Biochemist: The target is a bacterial hydrogenase maturation protease: MKKRVREGKIVILGVGNLLLGDEGVGVHLIQKLREMEIGEGIELVDGGTSLLDFIPQREDVSKLIIVDAIKLGGKPGTTYKICVDSSLLKGAKGMTSLHQLGVVETLAIAQKMGKLPPTIIIGIEPKEIGYGLKLSSEVERKMGKMVNLILGEVKDKRN

The starting minibinder is: MSAAWYPAAAYRRRGGGYVEVEIDDGFIILSLEEAFELYSLYPELEEEEEDDDEDEEAAERLRRRMREVYERAARRTREEMERERRRR

Where do they meet?

Structural biologist: The binder's first strand pairs with the target strand running from Thr79 to Cys83. Its helices rest against target Leu88 and the loops around Leu72 and Gln100. All structures and binding changes here are computed predictions, not observations.

Biochemist: Does binding survive the binder mutations Gly17Arg and Tyr42Asn intact?

Structural biologist: No, it is predicted to weaken greatly. In the baseline, our best design so far, binder loop residue Gly17 grazes target Cys83 and Asp85, while second-helix Tyr42 lies against target Lys71 and Gly73 and hydrogen-bonds to Glu125. The variant has no reliable placement, and neither mutation can be singled out.

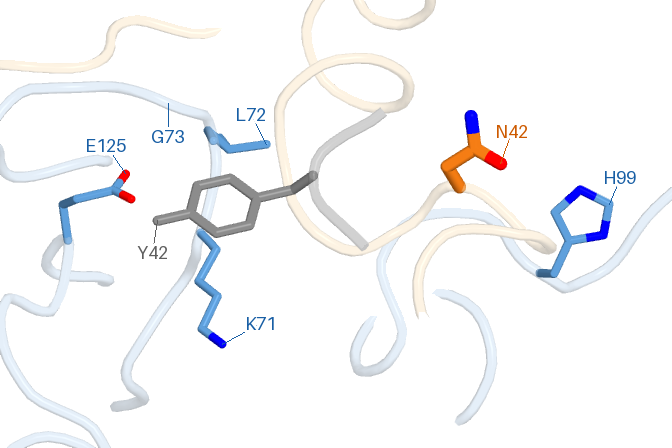
Tyr42Asn laid onto the earlier pose, with the old side chain gray, the new one orange, and target residues including Lys71 and Glu125 blue. Only one of the repeated predictions is pictured each time, with dashes for its possible hydrogen bonds; the text counts only contacts that most of the models share.

Biochemist: I wonder whether Tyr18Phe makes this a weaker binder.

Structural biologist: Yes, much weaker in the prediction, with no dependable pose. Binder strand residue Tyr18 touches target Cys83 and pairs with its backbone. Phenylalanine could do both, so these contacts don't explain why losing the hydroxyl matters.

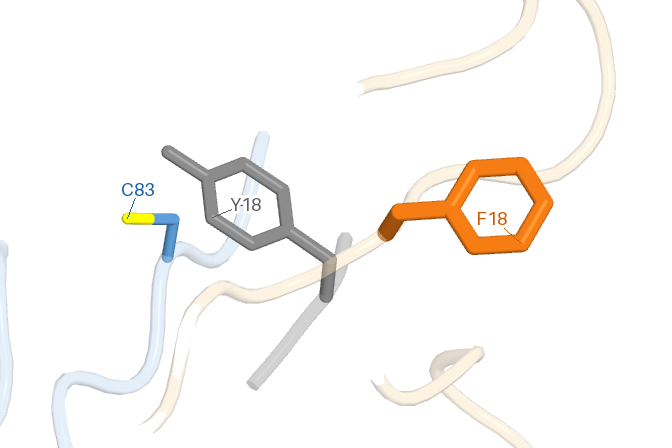
Tyr18Phe laid onto the earlier pose, beside target Cys83.

Biochemist: How would Glu46Trp with Tyr70Phe change the interaction?

Structural biologist: It would sharply weaken predicted binding. Binder Glu46, in the second helix, forms a salt bridge with target Lys71, and binder Tyr70, in the third, hydrogen-bonds to target Leu72's backbone. The mutations remove the charge and hydroxyl involved, a plausible cost, though the variant's pose is uncertain.

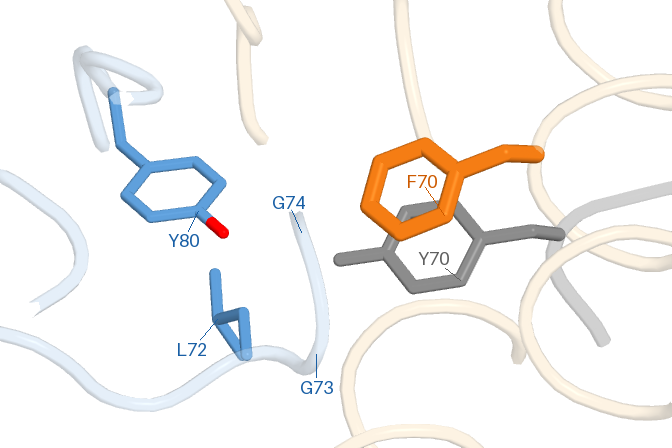
Tyr70Phe with target Leu72, Gly73, Gly74 and Tyr80.

Biochemist: Does binding withstand Glu22Gln and Met66Ile?

Structural biologist: No, modelled binding falls steeply, leaving no trustworthy pose. Binder strand residue Glu22 pairs with target Thr79 and forms salt bridges with Lys142 and Lys145, which neutral glutamine cannot. That may matter, but third-helix Met66, brushing target Leu72 and Gly73, changes too.

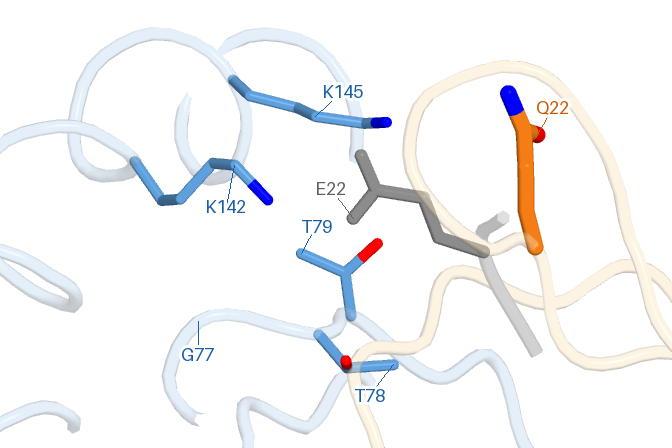
Glu22Gln laid onto the earlier pose, near target Thr79, Lys142 and Lys145.

Biochemist: Do Leu32Ala and Tyr39Ala make it a weaker binder?

Structural biologist: Not weaker; predicted stronger, in fact, and this becomes the baseline. In the binder's second helix, Ala32 still meets target Leu88, while Ala39 keeps target Leu101 but loses Gln100. Binder Phe36 gains contact with target Leu88 and Ala92, and binder Pro43 with target Gln100. Smaller side chains may let the helix settle closer.

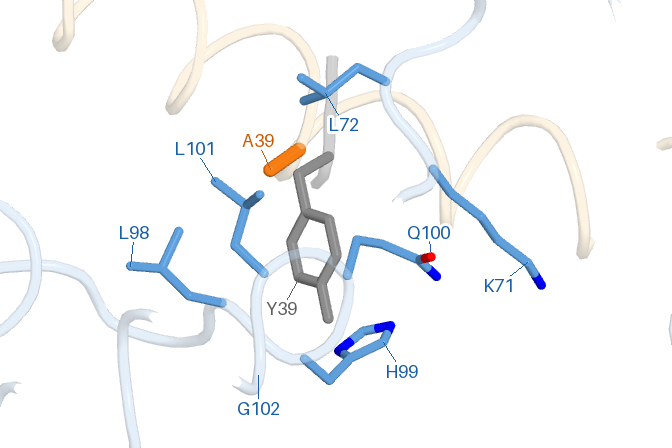
Tyr39Ala with target residues including Gln100 and Leu101.

Biochemist: How would Gly17Asp, Val21Phe and Ala35Glu change binding?

Structural biologist: They are expected to weaken it greatly. Binder Gly17 has a backbone hydrogen bond to target Asp85, strand residue Val21 rests on target Tyr80, and second-helix Ala35 skims target Leu72 and Leu101. Charge repulsion, crowding or an acid beside leucines could each hurt, but there is no reliable pose to judge from.

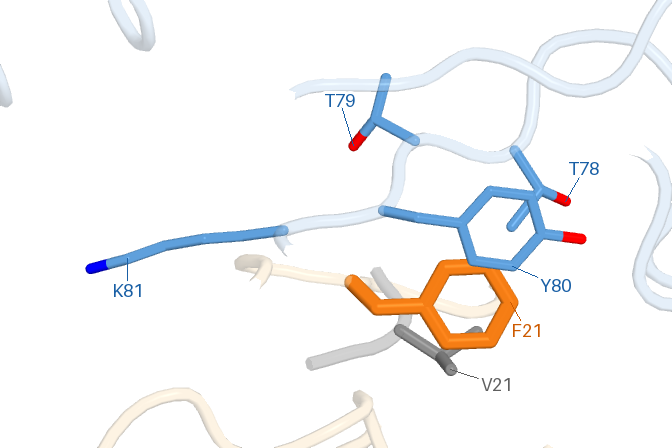
Val21Phe laid onto the earlier pose, beside target Thr78 through Lys81.

Biochemist: Does binding survive Arg12Glu, Glu20Lys and Ala35Leu intact?

Structural biologist: No, it weakens in the model. Binder Arg12, in the first helix, sits near target Lys81 and Arg158, whereas glutamate there finds no lasting partner. Binder Leu35 reaches target Leu72, Ile82 and Leu101, but the pose shifts: target Lys81 pairs with binder Glu22 instead of position 20, and target Cys83 loses binder Tyr18. Placing lysine opposite lysine may encourage this slip.

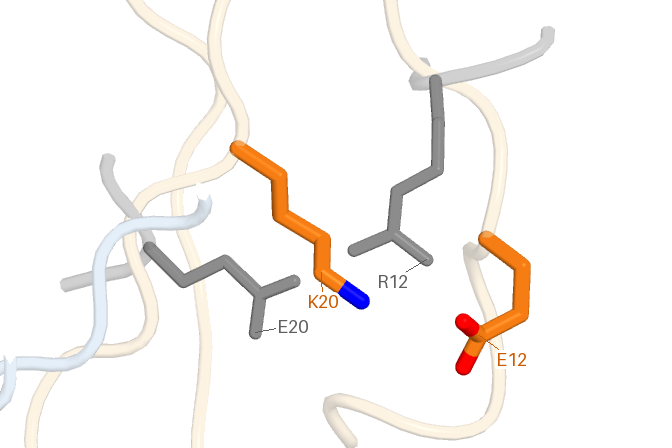
Glu20Lys and Arg12Glu, with the old binder laid onto the new pose and no target residue near enough to draw.

Biochemist: Is the binder weaker with Arg12Phe and Leu38Tyr?

Structural biologist: Yes, it is predicted weaker. Binder Phe12 makes no steady contact. Second-helix Tyr38 presses on target Leu72 and Gly73, where leucine only grazes Leu72, but binder Tyr42 and Glu46 lose interactions with target Lys71. The larger ring may disturb the fit along that loop.

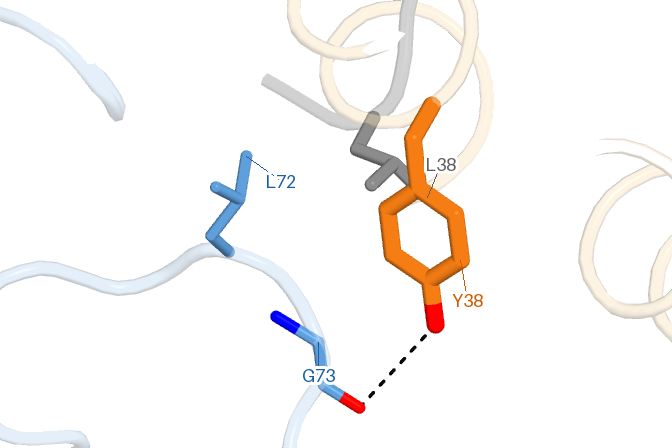
Leu38Tyr with target Leu72 and Gly73.

Biochemist: How would Gly16Leu and Phe36Leu change the interaction?

Structural biologist: They would strengthen it, by the prediction, and both carry forward. Binder loop position 16 stays peripheral, brushing target Cys83 and Asp85 instead of Asp85 and Ser87. Binder Leu36 keeps target Leu88, Gly91 and Met95 but gives up Ala92, Leu98 and Leu101. Leucine suits this greasy patch, though the contacts don't explain the gain.

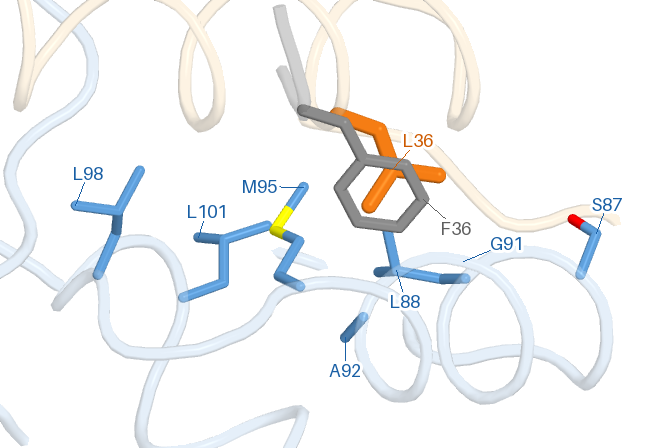
Phe36Leu with target residues including Leu88, Gly91 and Met95.

Biochemist: Does binding survive Pro43Ala intact?

Structural biologist: Yes, and it is predicted to improve, giving a new baseline. Binder Pro43 leans on target Gln100, which alanine hardly reaches. The benefit may lie within the second helix, since alanine restores the backbone hydrogen-bond donor that proline lacks.

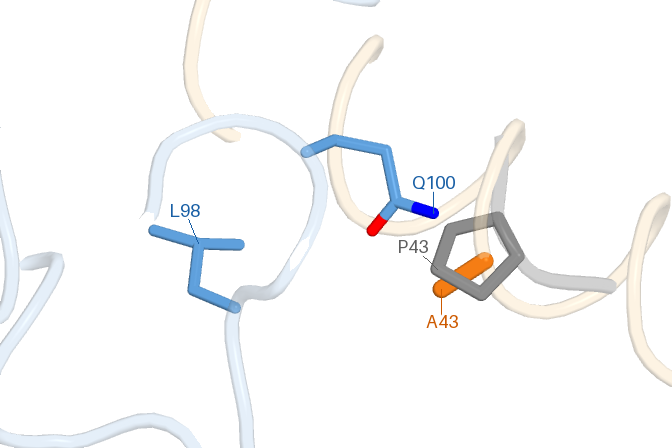
Pro43Ala with target Leu98 and Gln100.

Biochemist: I wonder whether Arg12Leu, Gly15Lys and Tyr70Val weaken it.

Structural biologist: Yes, severely in the model, with no convincing pose. In this baseline, binder Arg12 forms a salt bridge with target Asp156, and loop residue Gly15 grazes target Asp85. Valine lacks the reach and hydroxyl with which binder Tyr70 holds target Leu72, though any of these mutations could contribute.

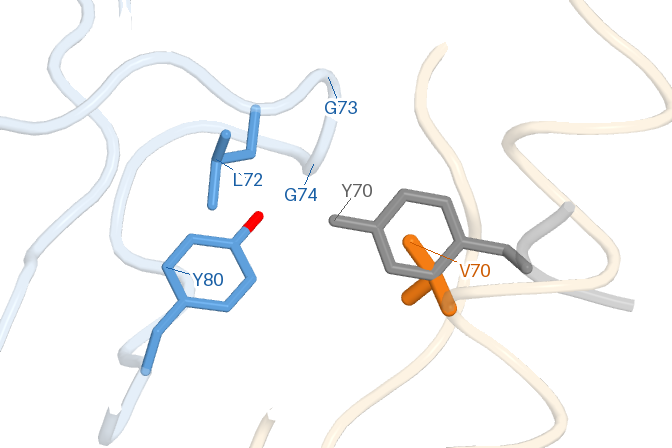
Tyr70Val with target Leu72, Gly73, Gly74 and Tyr80.

Biochemist: What would Ile23Asp, Glu34Asp and Tyr42Ser do to binding?

Structural biologist: They would strengthen predicted binding, and all join the baseline. Binder strand position 23 newly touches target Thr78, while helical position 34 stays out of contact. Binder Ser42 trades tyrosine's hydrogen bond to target Glu125 for bonds to Gln100 and the Lys71 backbone. Binder Asp24 and Asp25 gain salt bridges to target Lys142 and Lys75, respectively. Better polar pairing may explain the combined gain.

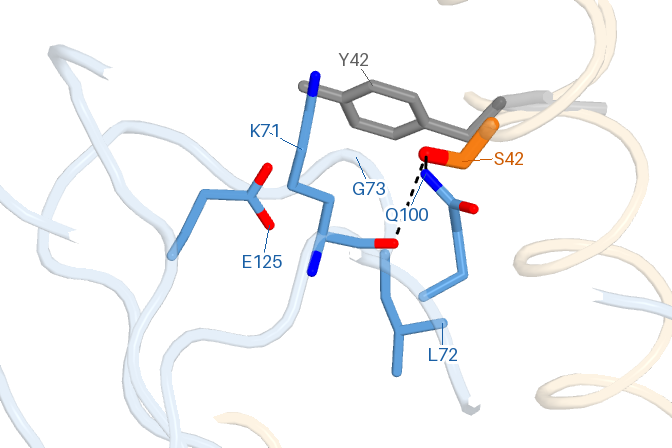
Tyr42Ser with target residues including Lys71, Gln100 and Glu125.

Biochemist: Does binding hold up under Val19Glu and Glu22Leu?

Structural biologist: No, computed binding drops sharply. Binder strand position 19 loses target Tyr80 and Ile82, and position 22 loses target Thr79 and Lys145. The pose shifts, bringing binder Gly26 and Phe27 onto the target strand. Putting charge at a hydrophobic site and removing it beside a lysine probably both hurt.

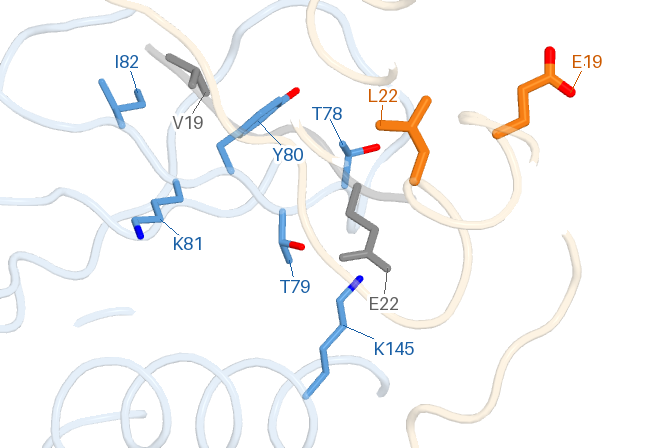
Glu22Leu and Val19Glu with target residues including Tyr80, Ile82 and Lys145.

Biochemist: Does Glu84Ala make it a weaker binder?

Structural biologist: Not weaker, just about equivalent in the prediction, so the baseline stays. Neither side chain at this third-helix position keeps contact with the target.

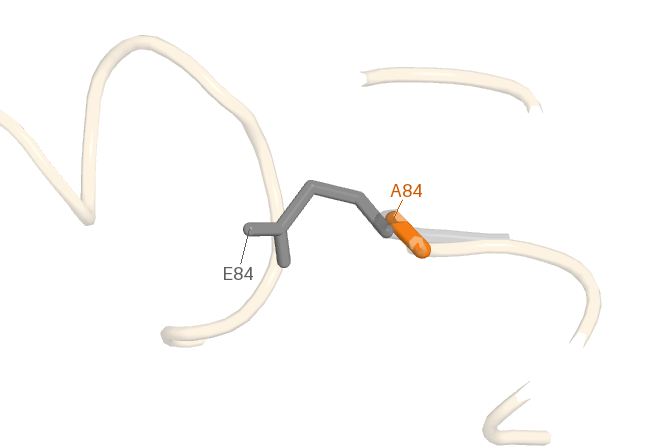
Glu84Ala, with no target residue near enough to draw.

Biochemist: How would Glu20Val and Ala43Arg change the interaction?

Structural biologist: They likely wouldn't, according to the model, and neither is kept. Binder Val20 loses the salt bridge to target Lys81 but retains packing and backbone pairing, suggesting the charge is dispensable. Binder Arg43 only skims target Thr96, Ser97 and Gln100, and binder Leu36 loses target Met95.

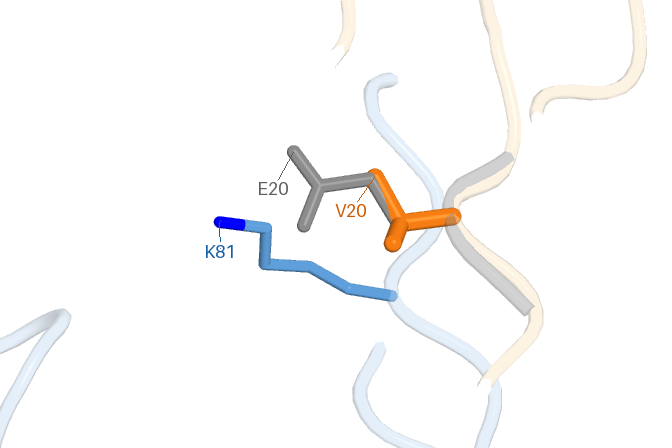
Glu20Val with target Lys81.

Biochemist: Does binding survive Glu22Thr and Asp24Glu intact?

Structural biologist: No, it is predicted to weaken greatly. Both binder positions disengage, losing salt bridges to target Lys145 and Lys142 and pairing with Thr79. The pose shifts, and binder Tyr18 leaves target Cys83 for Gly74 and Lys75. The original acids may help hold the strand in register.

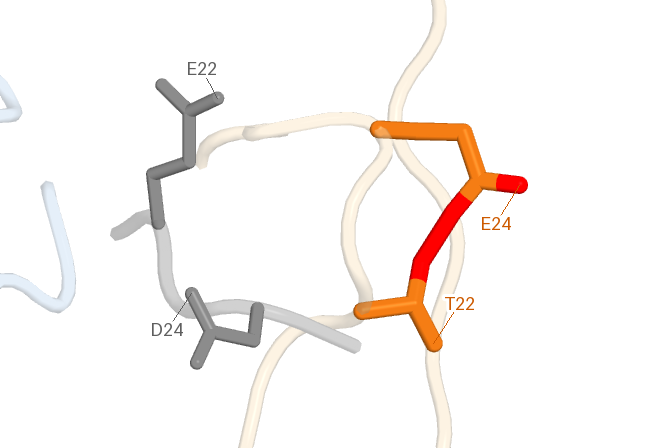
Glu22Thr and Asp24Glu, with the old binder laid onto the new pose and no target residue near enough to draw.

Biochemist: Is it a weaker binder with Asp53Glu, Met66Ile and Met81Leu?

Structural biologist: Not weaker, just similar in predicted binding, so the baseline stands. Binder positions 53, in a loop, and 81, in the third helix, stay out of contact. Binder Ile66 settles on target Gly73, and binder Ser42 bonds to that residue's backbone instead of target Lys71 and Gln100. Tolerance of Met66Ile here hints that Glu22Gln drives their joint loss, though the backgrounds differ.

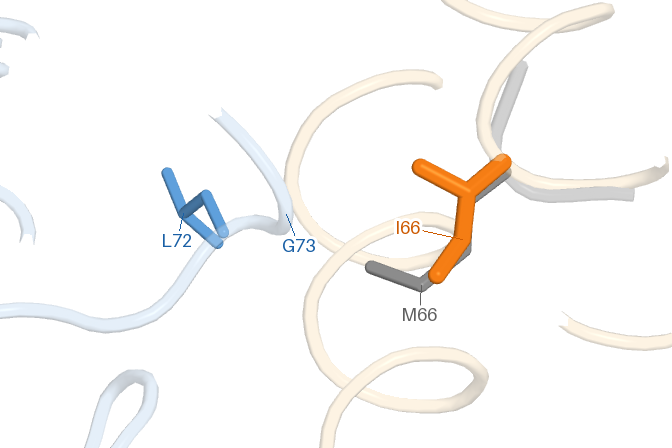
Met66Ile with target Leu72 and Gly73.

Biochemist: Which design comes out best?

Structural biologist: The one carrying Gly16Leu, Ile23Asp, Leu32Ala, Glu34Asp, Phe36Leu, Tyr39Ala, Tyr42Ser and Pro43Ala. Its interface is confidently modelled, and its predicted binding is far better than at the start: MSAAWYPAAAYRRRGLGYVEVEDDDGFIILSAEDALELASLSAELEEEEEDDDEDEEAAERLRRRMREVYERAARRTREEMERERRRR

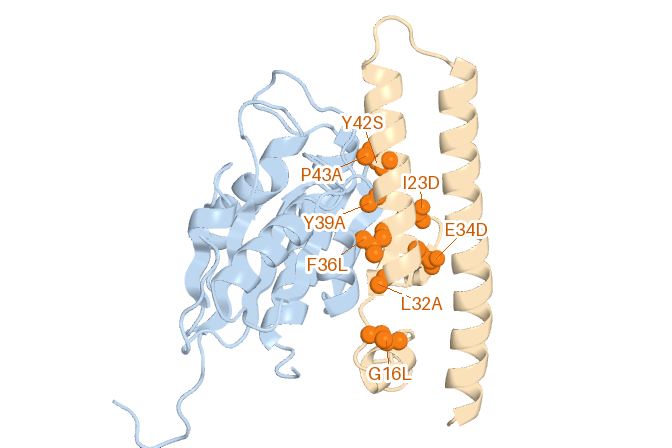
The final complex, with the target pale blue, the binder pale orange and the changed side chains as orange spheres.

Biochemist: What does this target want from a binder?

Structural biologist: The predictions favor a strand whose Tyr18, Glu20 and Glu22 backbones pair with target Cys83, Lys81 and Thr79, with binder Val19 and Val21 against target Tyr80. Acids at binder positions 22, 24 and 25 meet the target's lysines. In the binder's second helix, the favored combination is alanine at 32, 39 and 43, leucine at 36, serine at 42 and glutamate at 46, while binder Tyr70 holds target Leu72.

They disfavor phenylalanine at binder position 18 and proline at 43. Variants that replace binder Gly17, Glu22 or Tyr70, or put an acid at 19 or lysine at 20, also fare worse, although each carries other mutations that may share the blame.